# Antibody contacts on a bacterial peptidase domain

A glutamate in a surface loop is the most distinctive residue of this site: the starting antibody met it with both a charged side chain and the backbone of a loop. The target is a peptidase S24/S26A/S26B/S26C domain-containing protein from Pseudomonadota, and the binder is an antibody Fv. All structures and binding outcomes here are computer predictions, not measurements.

Target sequence: MTITSCGSGVFALTVLGDSMVPEFVEGHVIIIDPEGIVKNEAFVLAIYNGEYIFRQLIMENDKYFLKPLNSHYPTLEIAGLSAIKGVIIQRAGRRRKELKHYT

Starting antibody: VH: QVQLVQSGAEVKKPGASVKVSCKASGYTFTYYYIHWVRQAPGQRLEWMGDIDPQDGDAGYNQKFKGRVTITRDTSASTAYMELSSLRSEDTAVYYCARRLYGAFDSWGQGTLVTVSS VL: DIVMTQSPLSLPVTPGEPASISCRSRQSLEDPIGNNFLAWYLQKPGQSPQLLIYKGSSRASGVPDRFSGSGSGTDFTLKISRVEAEDVGVYYCFQIFLLPATFGGGTKLEIK

Predicted structure:
Amino acid sequence: MTITSCGSGVFALTVLGDSMVPEFVEGHVIIIDPEGIVKNEAFVLAIYNGEYIFRQLIMENDKYFLKPLNSHYPTLEIAGLSAIKGVIIQRAGRRRKELKHYT
Amino acid sequence: QVQLVQSGAEVKKPGASVKVSCKASGYTFTYYYIHWVRQAPGQRLEWMGDIDPQDGDAGYNQKFKGRVTITRDTSASTAYMELSSLRSEDTAVYYCARRLYGAFDSWGQGTLVTVSS
Amino acid sequence: DIVMTQSPLSLPVTPGEPASISCRSRQSLEDPIGNNFLAWYLQKPGQSPQLLIYKGSSRASGVPDRFSGSGSGTDFTLKISRVEAEDVGVYYCFQIFLLPATFGGGTKLEIK
Repeated sequence: MTITSCGSGVFALTVLGDSMVPEFVEGHVIIIDPEGIVKNEAFVLAIYNGEYIFRQLIMENDKYFLKPLNSHYPTLEIAGLSAIKGVIIQRAGRRRKELKHYT
Repeated sequence: QVQLVQSGAEVKKPGASVKVSCKASGYTFTYYYIHWVRQAPGQRLEWMGDIDPQDGDAGYNQKFKGRVTITRDTSASTAYMELSSLRSEDTAVYYCARRLYGAFDSWGQGTLVTVSS
Repeated sequence: DIVMTQSPLSLPVTPGEPASISCRSRQSLEDPIGNNFLAWYLQKPGQSPQLLIYKGSSRASGVPDRFSGSGSGTDFTLKISRVEAEDVGVYYCFQIFLLPATFGGGTKLEIK
């Protein structure tokens, strides 16, 4: 599947790695909205140390964290919301029956 | 330690079926896709299909459509590949593998299936 | 199907010397955020394939740092800085960017 986004709309990525199991398994397709509403507990695509990373955003005590759902990975502190590059709004597996929406 | 252990070698006649098992250990079976790959003697590796062990949804290389069935038993942490209507060109080593990082990070030891009359 | 083409097919190398293997894909293997869905495997005689490189350039756990992967899009290279006797086998590039997943034709590395 080829993704043609020029930074003006939603786009799809294939999940890589196991940092977000069980909710997101490698091979699932996630739909990302670069203009999505960034709020506590949203699943987000972010930049951390110059690399894209897929995590759950946690807002706590005026601090921001990128939390994995897999406890074998560390929760990472970020300086601010400018690190967030998009919000995951949908997940799909190989077939549409695994389609799930996130708000 | 991630480990995939496959069932033993099989000798089959043309027209028969074979079912190869792949038992996973050292990780949570339902969190990773399992893929099946074969290698005929002297040939490159060939992808056959995969399965999401959470719900049993399987997908297949069109080359094998109608002859390959991939299933799993979550309580046994085991995936299965069944190939029917065997032909001599199906003689190969059959592998299961776990998907991670856009690759197969762990492989079974392989199962030789020999199809001869 | 994404055709994967490797060169050379046979690579005799003197121990201690470098080796380089090329892989080209008929289509780009790069996603919108720059991940390259290209892996390299070594299959030693009589063994299952073992993962060397994933995502184009990342070394798998336990793989010596003399192995490195580079390239992007459609052109990828595996380099071995100093070949050792244990490196003998067939090297395959691999993609799972689009199904069906496909492998290159292999490069047989031999000590001469």

Residues are numbered sequentially along each chain, not by an antibody numbering scheme.

## CDR-H3 and the acidic loops

Round 1 made the change heavy-chain L100->R, where leucine had packed against target G17 and D18. The change was predicted to be harmless. Arginine formed a salt bridge with target D18 and a hydrogen bond to Y73, which perhaps only made up for the lost packing. The starting design remained the best design so far.

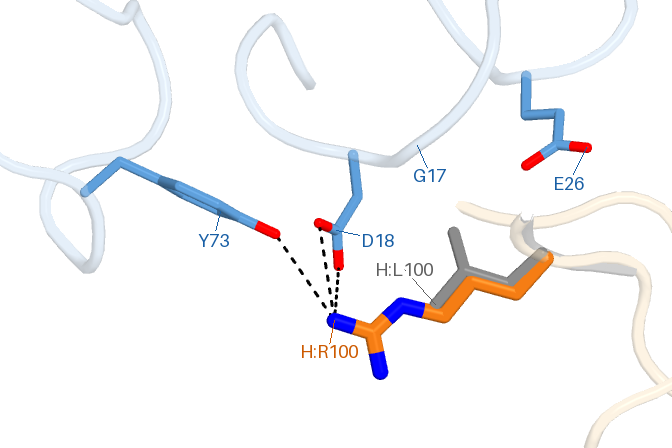
Heavy-chain L100->R near target G17, D18 and Y73, with the old side chain gray, the new one orange and the target's residues blue. Here and below, any dashes link polar atoms that lie close in one sampled model; a bond that most other predictions lack is treated as absent in the text.

Heavy-chain Y101 lay against target G17 and hydrogen-bonded through its backbone to E26, the loop glutamate. In round 2, Y101->D was expected to leave affinity about the same, and it was not kept. Aspartate lost the G17 contact and put a negative charge near E26, but the backbone bond survived, suggesting that the main chain mattered more here than the ring.

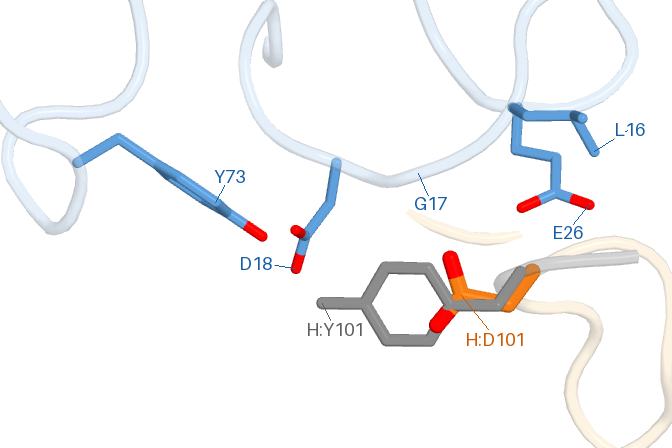
Heavy-chain Y101->D beside target G17 and E26.

## Around target L16 and E26

Round 3 tried light-chain F37->R, replacing a ring that rested on target T14 and L16. Predicted binding hardly moved, so phenylalanine stayed. Arginine covered the same two residues and added a hydrogen bond to the backbone of T14. Its long hydrocarbon stem could apparently stand in for the ring.

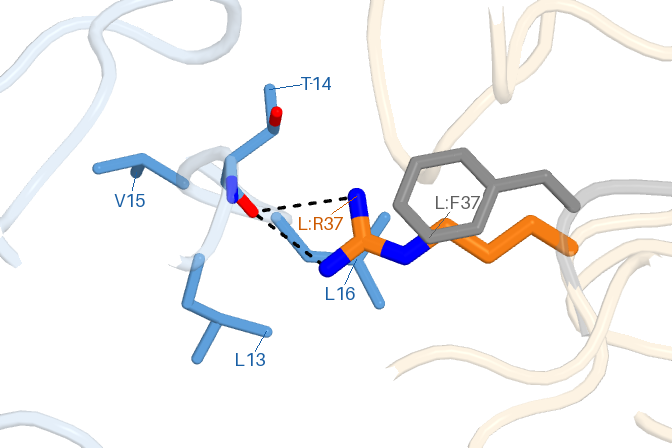
Light-chain F37->R against target T14 and L16.

Heavy-chain R99 packed against target E26 and formed a salt bridge with it. With R99->N in round 4, the antibody was predicted to bind far more weakly, and the change was rejected. No reliable placement on the target emerged. Asparagine is short and neutral, so it probably could neither reach E26 nor balance its charge.

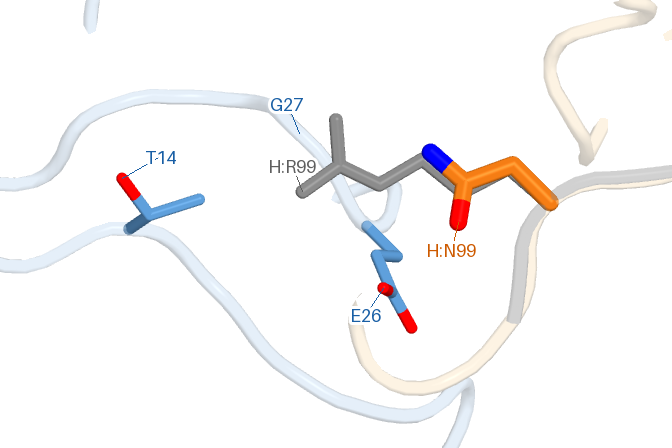
Heavy-chain R99->N, laid onto the earlier design's pose, near target T14, E26 and G27.

In round 5, light-chain K55->S shortened a side chain that touched target L16. This was predicted to be very harmful, and lysine was retained. The model could not settle on a convincing complex. The contacts do not explain so large an effect, since the same L16 contact had vanished in rounds 1 and 2 at no evident cost.

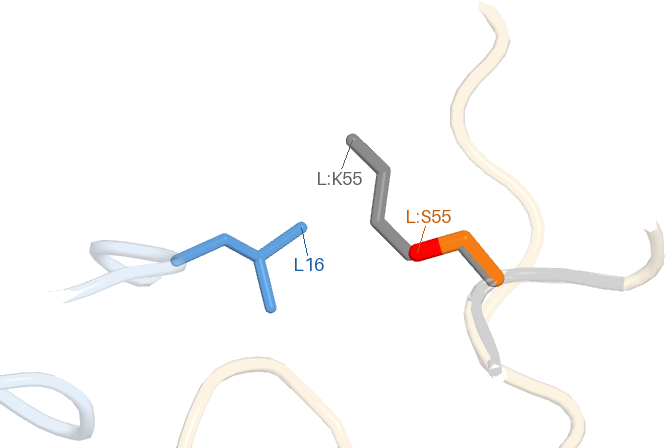
Light-chain K55->S, laid onto the earlier design's pose, beside target L16.

## CDR-H1 and CDR-L1 along target L16 to P22

Round 6 introduced heavy-chain Y31->R, where tyrosine had covered target V21 and P22. The variant was predicted to bind about as tightly as the starting design and was set aside. Arginine packed on both residues, so a long side chain seemed able to cover this small nonpolar patch without being aromatic.

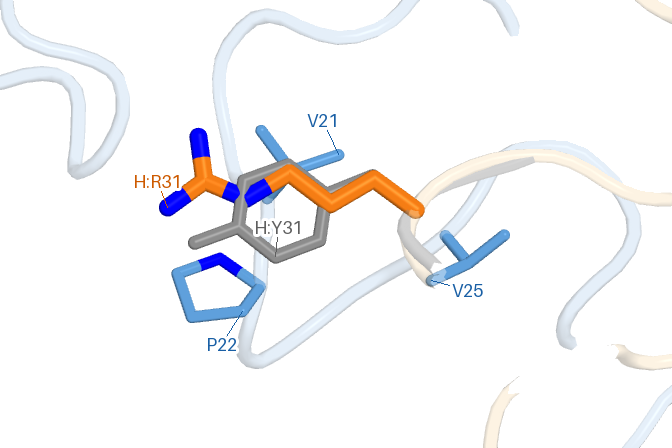
Heavy-chain Y31->R over target V21 and P22.

Light-chain N35, another neighbor of target L16, became lysine in round 7. N35->K was expected neither to enhance nor to reduce affinity, and it was not carried forward. Lysine also leaned on L16, and its charge found no salt-bridge partner, which may be why it added nothing.

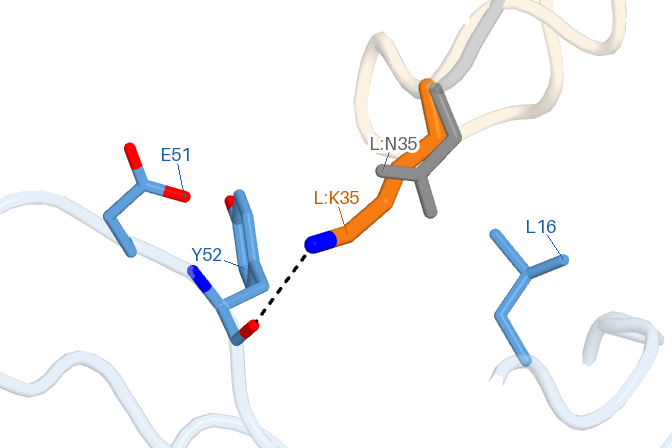
Light-chain N35->K near target L16, E51 and Y52.

Round 8 made heavy-chain Y32->F, removing the hydroxyl from a tyrosine that packed on target D18 and hydrogen-bonded to it. A large drop in affinity was predicted, and the change was discarded. The antibody took up a different pose, with phenylalanine against target F65. Since the two side chains differ only by that hydroxyl, its bond to D18 probably helped fix the original orientation.

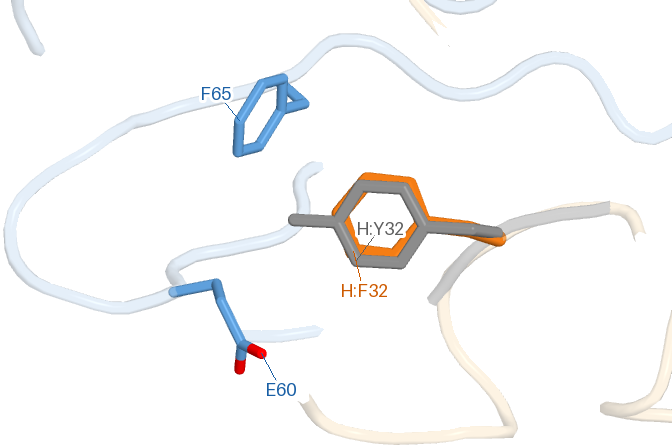
Heavy-chain Y32->F, with the old binder laid onto the new pose, near target E60 and F65.

Round 9 returned to the tyrosine over target V21 and P22 with heavy-chain Y31->D. This variant was predicted to bind much more weakly and was dropped. It yielded no trustworthy pose. Unlike tyrosine or arginine, aspartate offers little surface for packing, and it would bring negative charge to a stretch of target that already carries D18, E23 and E26. Either could account for the difference.

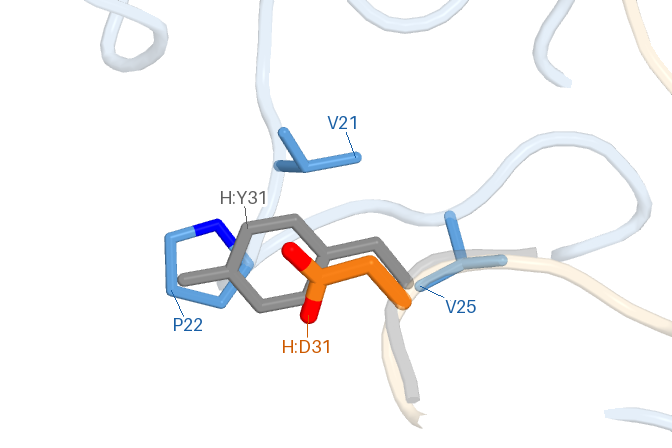
Heavy-chain Y31->D, laid onto the earlier design's pose, near target V21 and P22.

## CDR-L1 and the strand carrying target L13

In round 10, light-chain D31->F replaced a small residue that touched target L13. The change was expected to reduce affinity, so aspartate stayed. Phenylalanine packed instead on M1, T2 and I3 at the start of the target chain. Meanwhile light-chain P32 lost target F11 and L13, and light-chain I33 lost L45. The bulky ring seems to have drawn the loop away from its hydrophobic seat.

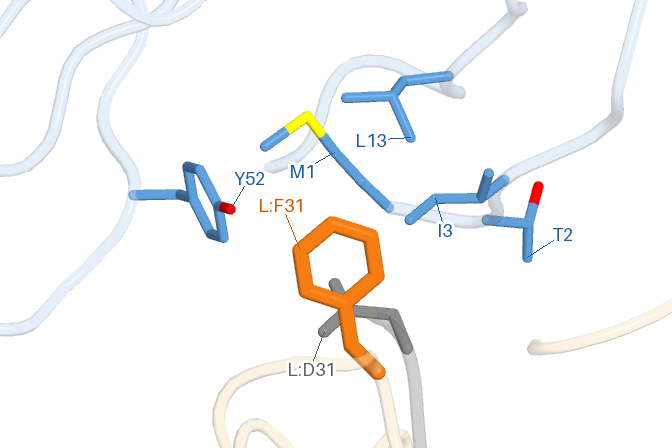
Light-chain D31->F, with the old binder laid onto the new pose, near target M1, T2, I3 and L13.

Next door, light-chain P32 packed on target I3, F11 and L13, and round 11 tested P32->W. The prediction was that this would be harmless, with no real gain. Tryptophan kept all three contacts and reached T4 as well, so there appeared to be room for bulk but little reward for it. The starting design was still the best design so far.

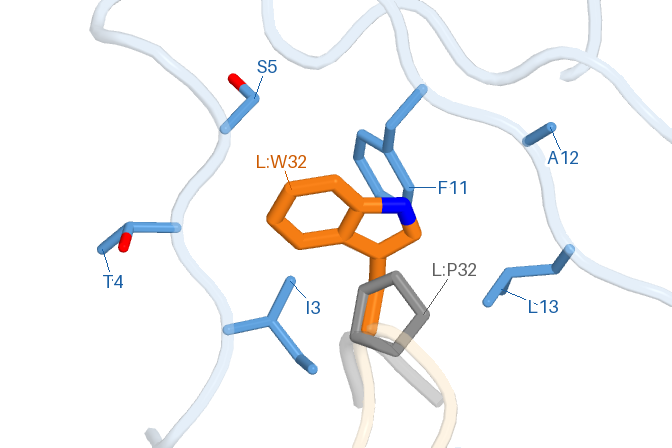
Light-chain P32->W against target I3, T4, F11 and L13.

## CDR-H2 and CDR-H3 on either side of target V25

Heavy-chain Q54 only grazed target P22 and V25. Round 12 changed it to arginine, and Q54->R was predicted to be helpful. The new side chain formed a salt bridge with target E98 and a hydrogen bond to H28. Heavy-chain D52 and D55 both sat close to E98, so a positive charge probably eased a crowd of acidic groups. This variant became the best design so far.

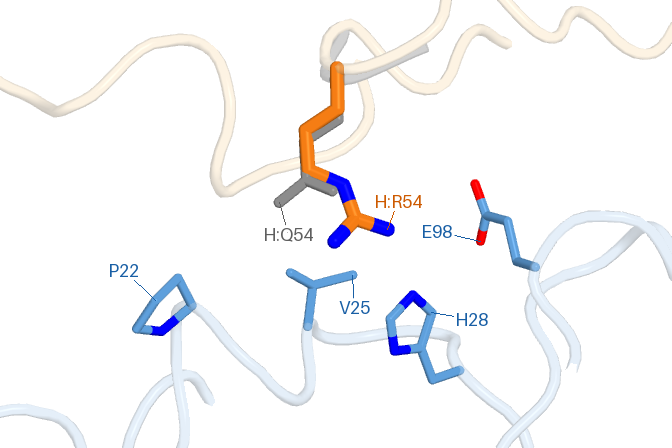
Heavy-chain Q54->R among target P22, V25, H28 and E98.

Round 13 added heavy-chain Y101->E to that design, in which the tyrosine touched target G17, hydrogen-bonded to Y73 and held E26 through its backbone. Expected affinity was essentially unchanged, and tyrosine was kept. Glutamate lost the Y73 bond and sat near the like charge of E26, yet preserved the G17 contact and the backbone bond. As with aspartate, the main chain seemed to do the important work.

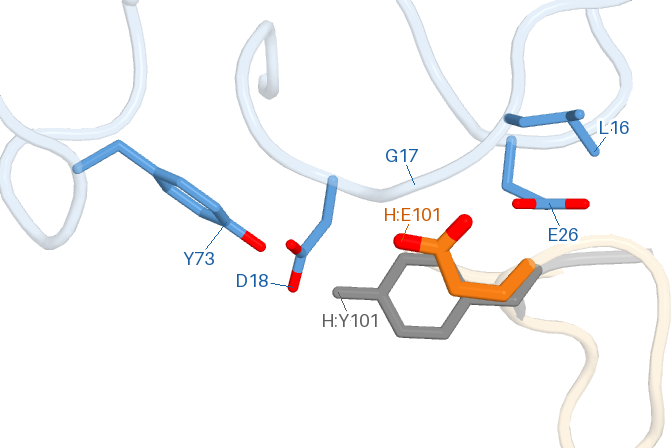
Heavy-chain Y101->E near target G17, E26 and Y73.

Round 14 made heavy-chain D52->L, replacing an aspartate that lay close to the negative charge of target E98. The antibody was predicted to bind more tightly than with Q54->R alone. Leucine packed on target V25 and E98, and heavy-chain Y33 gained a contact with G27. The change probably both relieved repulsion and added nonpolar packing, though this one variant could not separate the two. The design carrying Q54->R/D52->L became the best design so far.

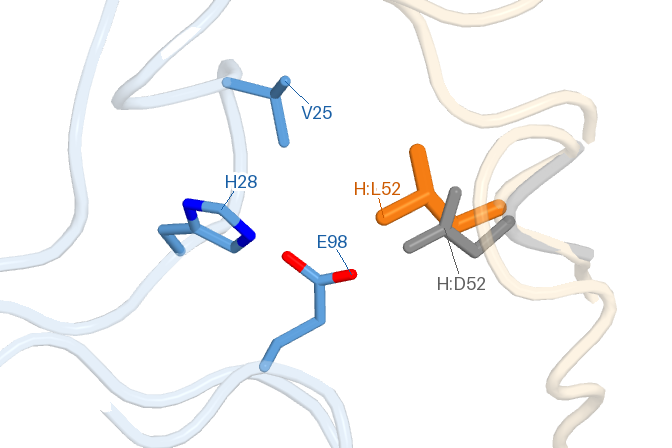
Heavy-chain D52->L beside target V25 and E98.

In round 15, heavy-chain L100->M revisited the leucine on target G17 and D18. It was predicted to make little difference and was not adopted. Methionine made the same contacts as leucine. Together with the earlier arginine, this suggested a position that accepts several medium or long side chains.

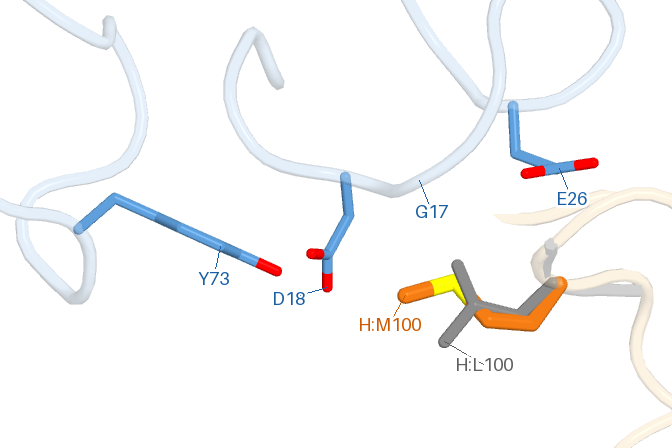
Heavy-chain L100->M against target G17 and D18.

## The whole interface

The best design overall carried heavy-chain Q54->R/D52->L and was predicted to bind far more tightly than the start, in a confidently modelled pose. In that complex, heavy-chain R54 kept its salt bridge with target E98. Its hydrogen bond now went to the backbone of target P22, and it lay near the like charge of R91.

Final antibody: VH: QVQLVQSGAEVKKPGASVKVSCKASGYTFTYYYIHWVRQAPGQRLEWMGDILPRDGDAGYNQKFKGRVTITRDTSASTAYMELSSLRSEDTAVYYCARRLYGAFDSWGQGTLVTVSS VL: DIVMTQSPLSLPVTPGEPASISCRSRQSLEDPIGNNFLAWYLQKPGQSPQLLIYKGSSRASGVPDRFSGSGSGTDFTLKISRVEAEDVGVYYCFQIFLLPATFGGGTKLEIK

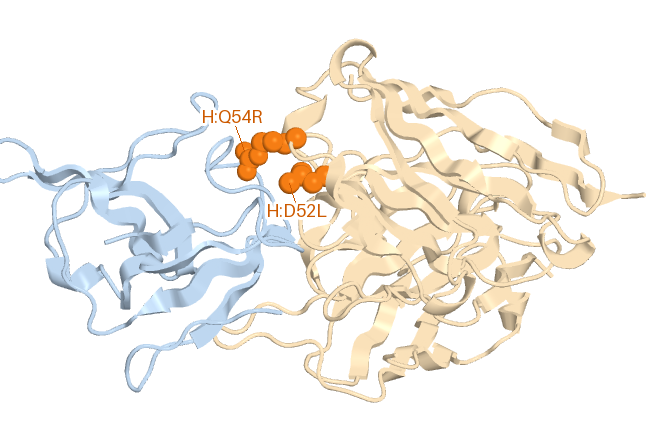
The whole final complex, with the target pale blue, the binder pale orange and the side chains that differ from the start as orange spheres.

## What the target asks of a binder

The predictions favor meeting the target's acidic residues with positive charges or hydrogen-bond donors: heavy-chain R99 for E26, the hydroxyl of heavy-chain Y32 for D18, and heavy-chain R54 for E98. The backbone of heavy-chain Y101 and G102 also held E26. Heavy-chain D50 and D57 paired with target R94 and R95, though neither was varied.

For the nonpolar patches, the predictions favor leucine at heavy-chain 52 over target V25, and a large side chain such as tyrosine or arginine at heavy-chain 31 over V21 and P22. They also favor leaving CDR-L1 seated on target F11, L13 and L45, and keeping light-chain K55, whose role remained unclear.

Heavy-chain 100 and 101 and light-chain 32, 35 and 37 tolerated the changes tried, without predicted gain. The things to avoid are aspartate at heavy-chain 31 or 52, a bulky ring at light-chain 31, a short neutral residue at heavy-chain 99 or light-chain 55, and loss of the hydroxyl at heavy-chain 32.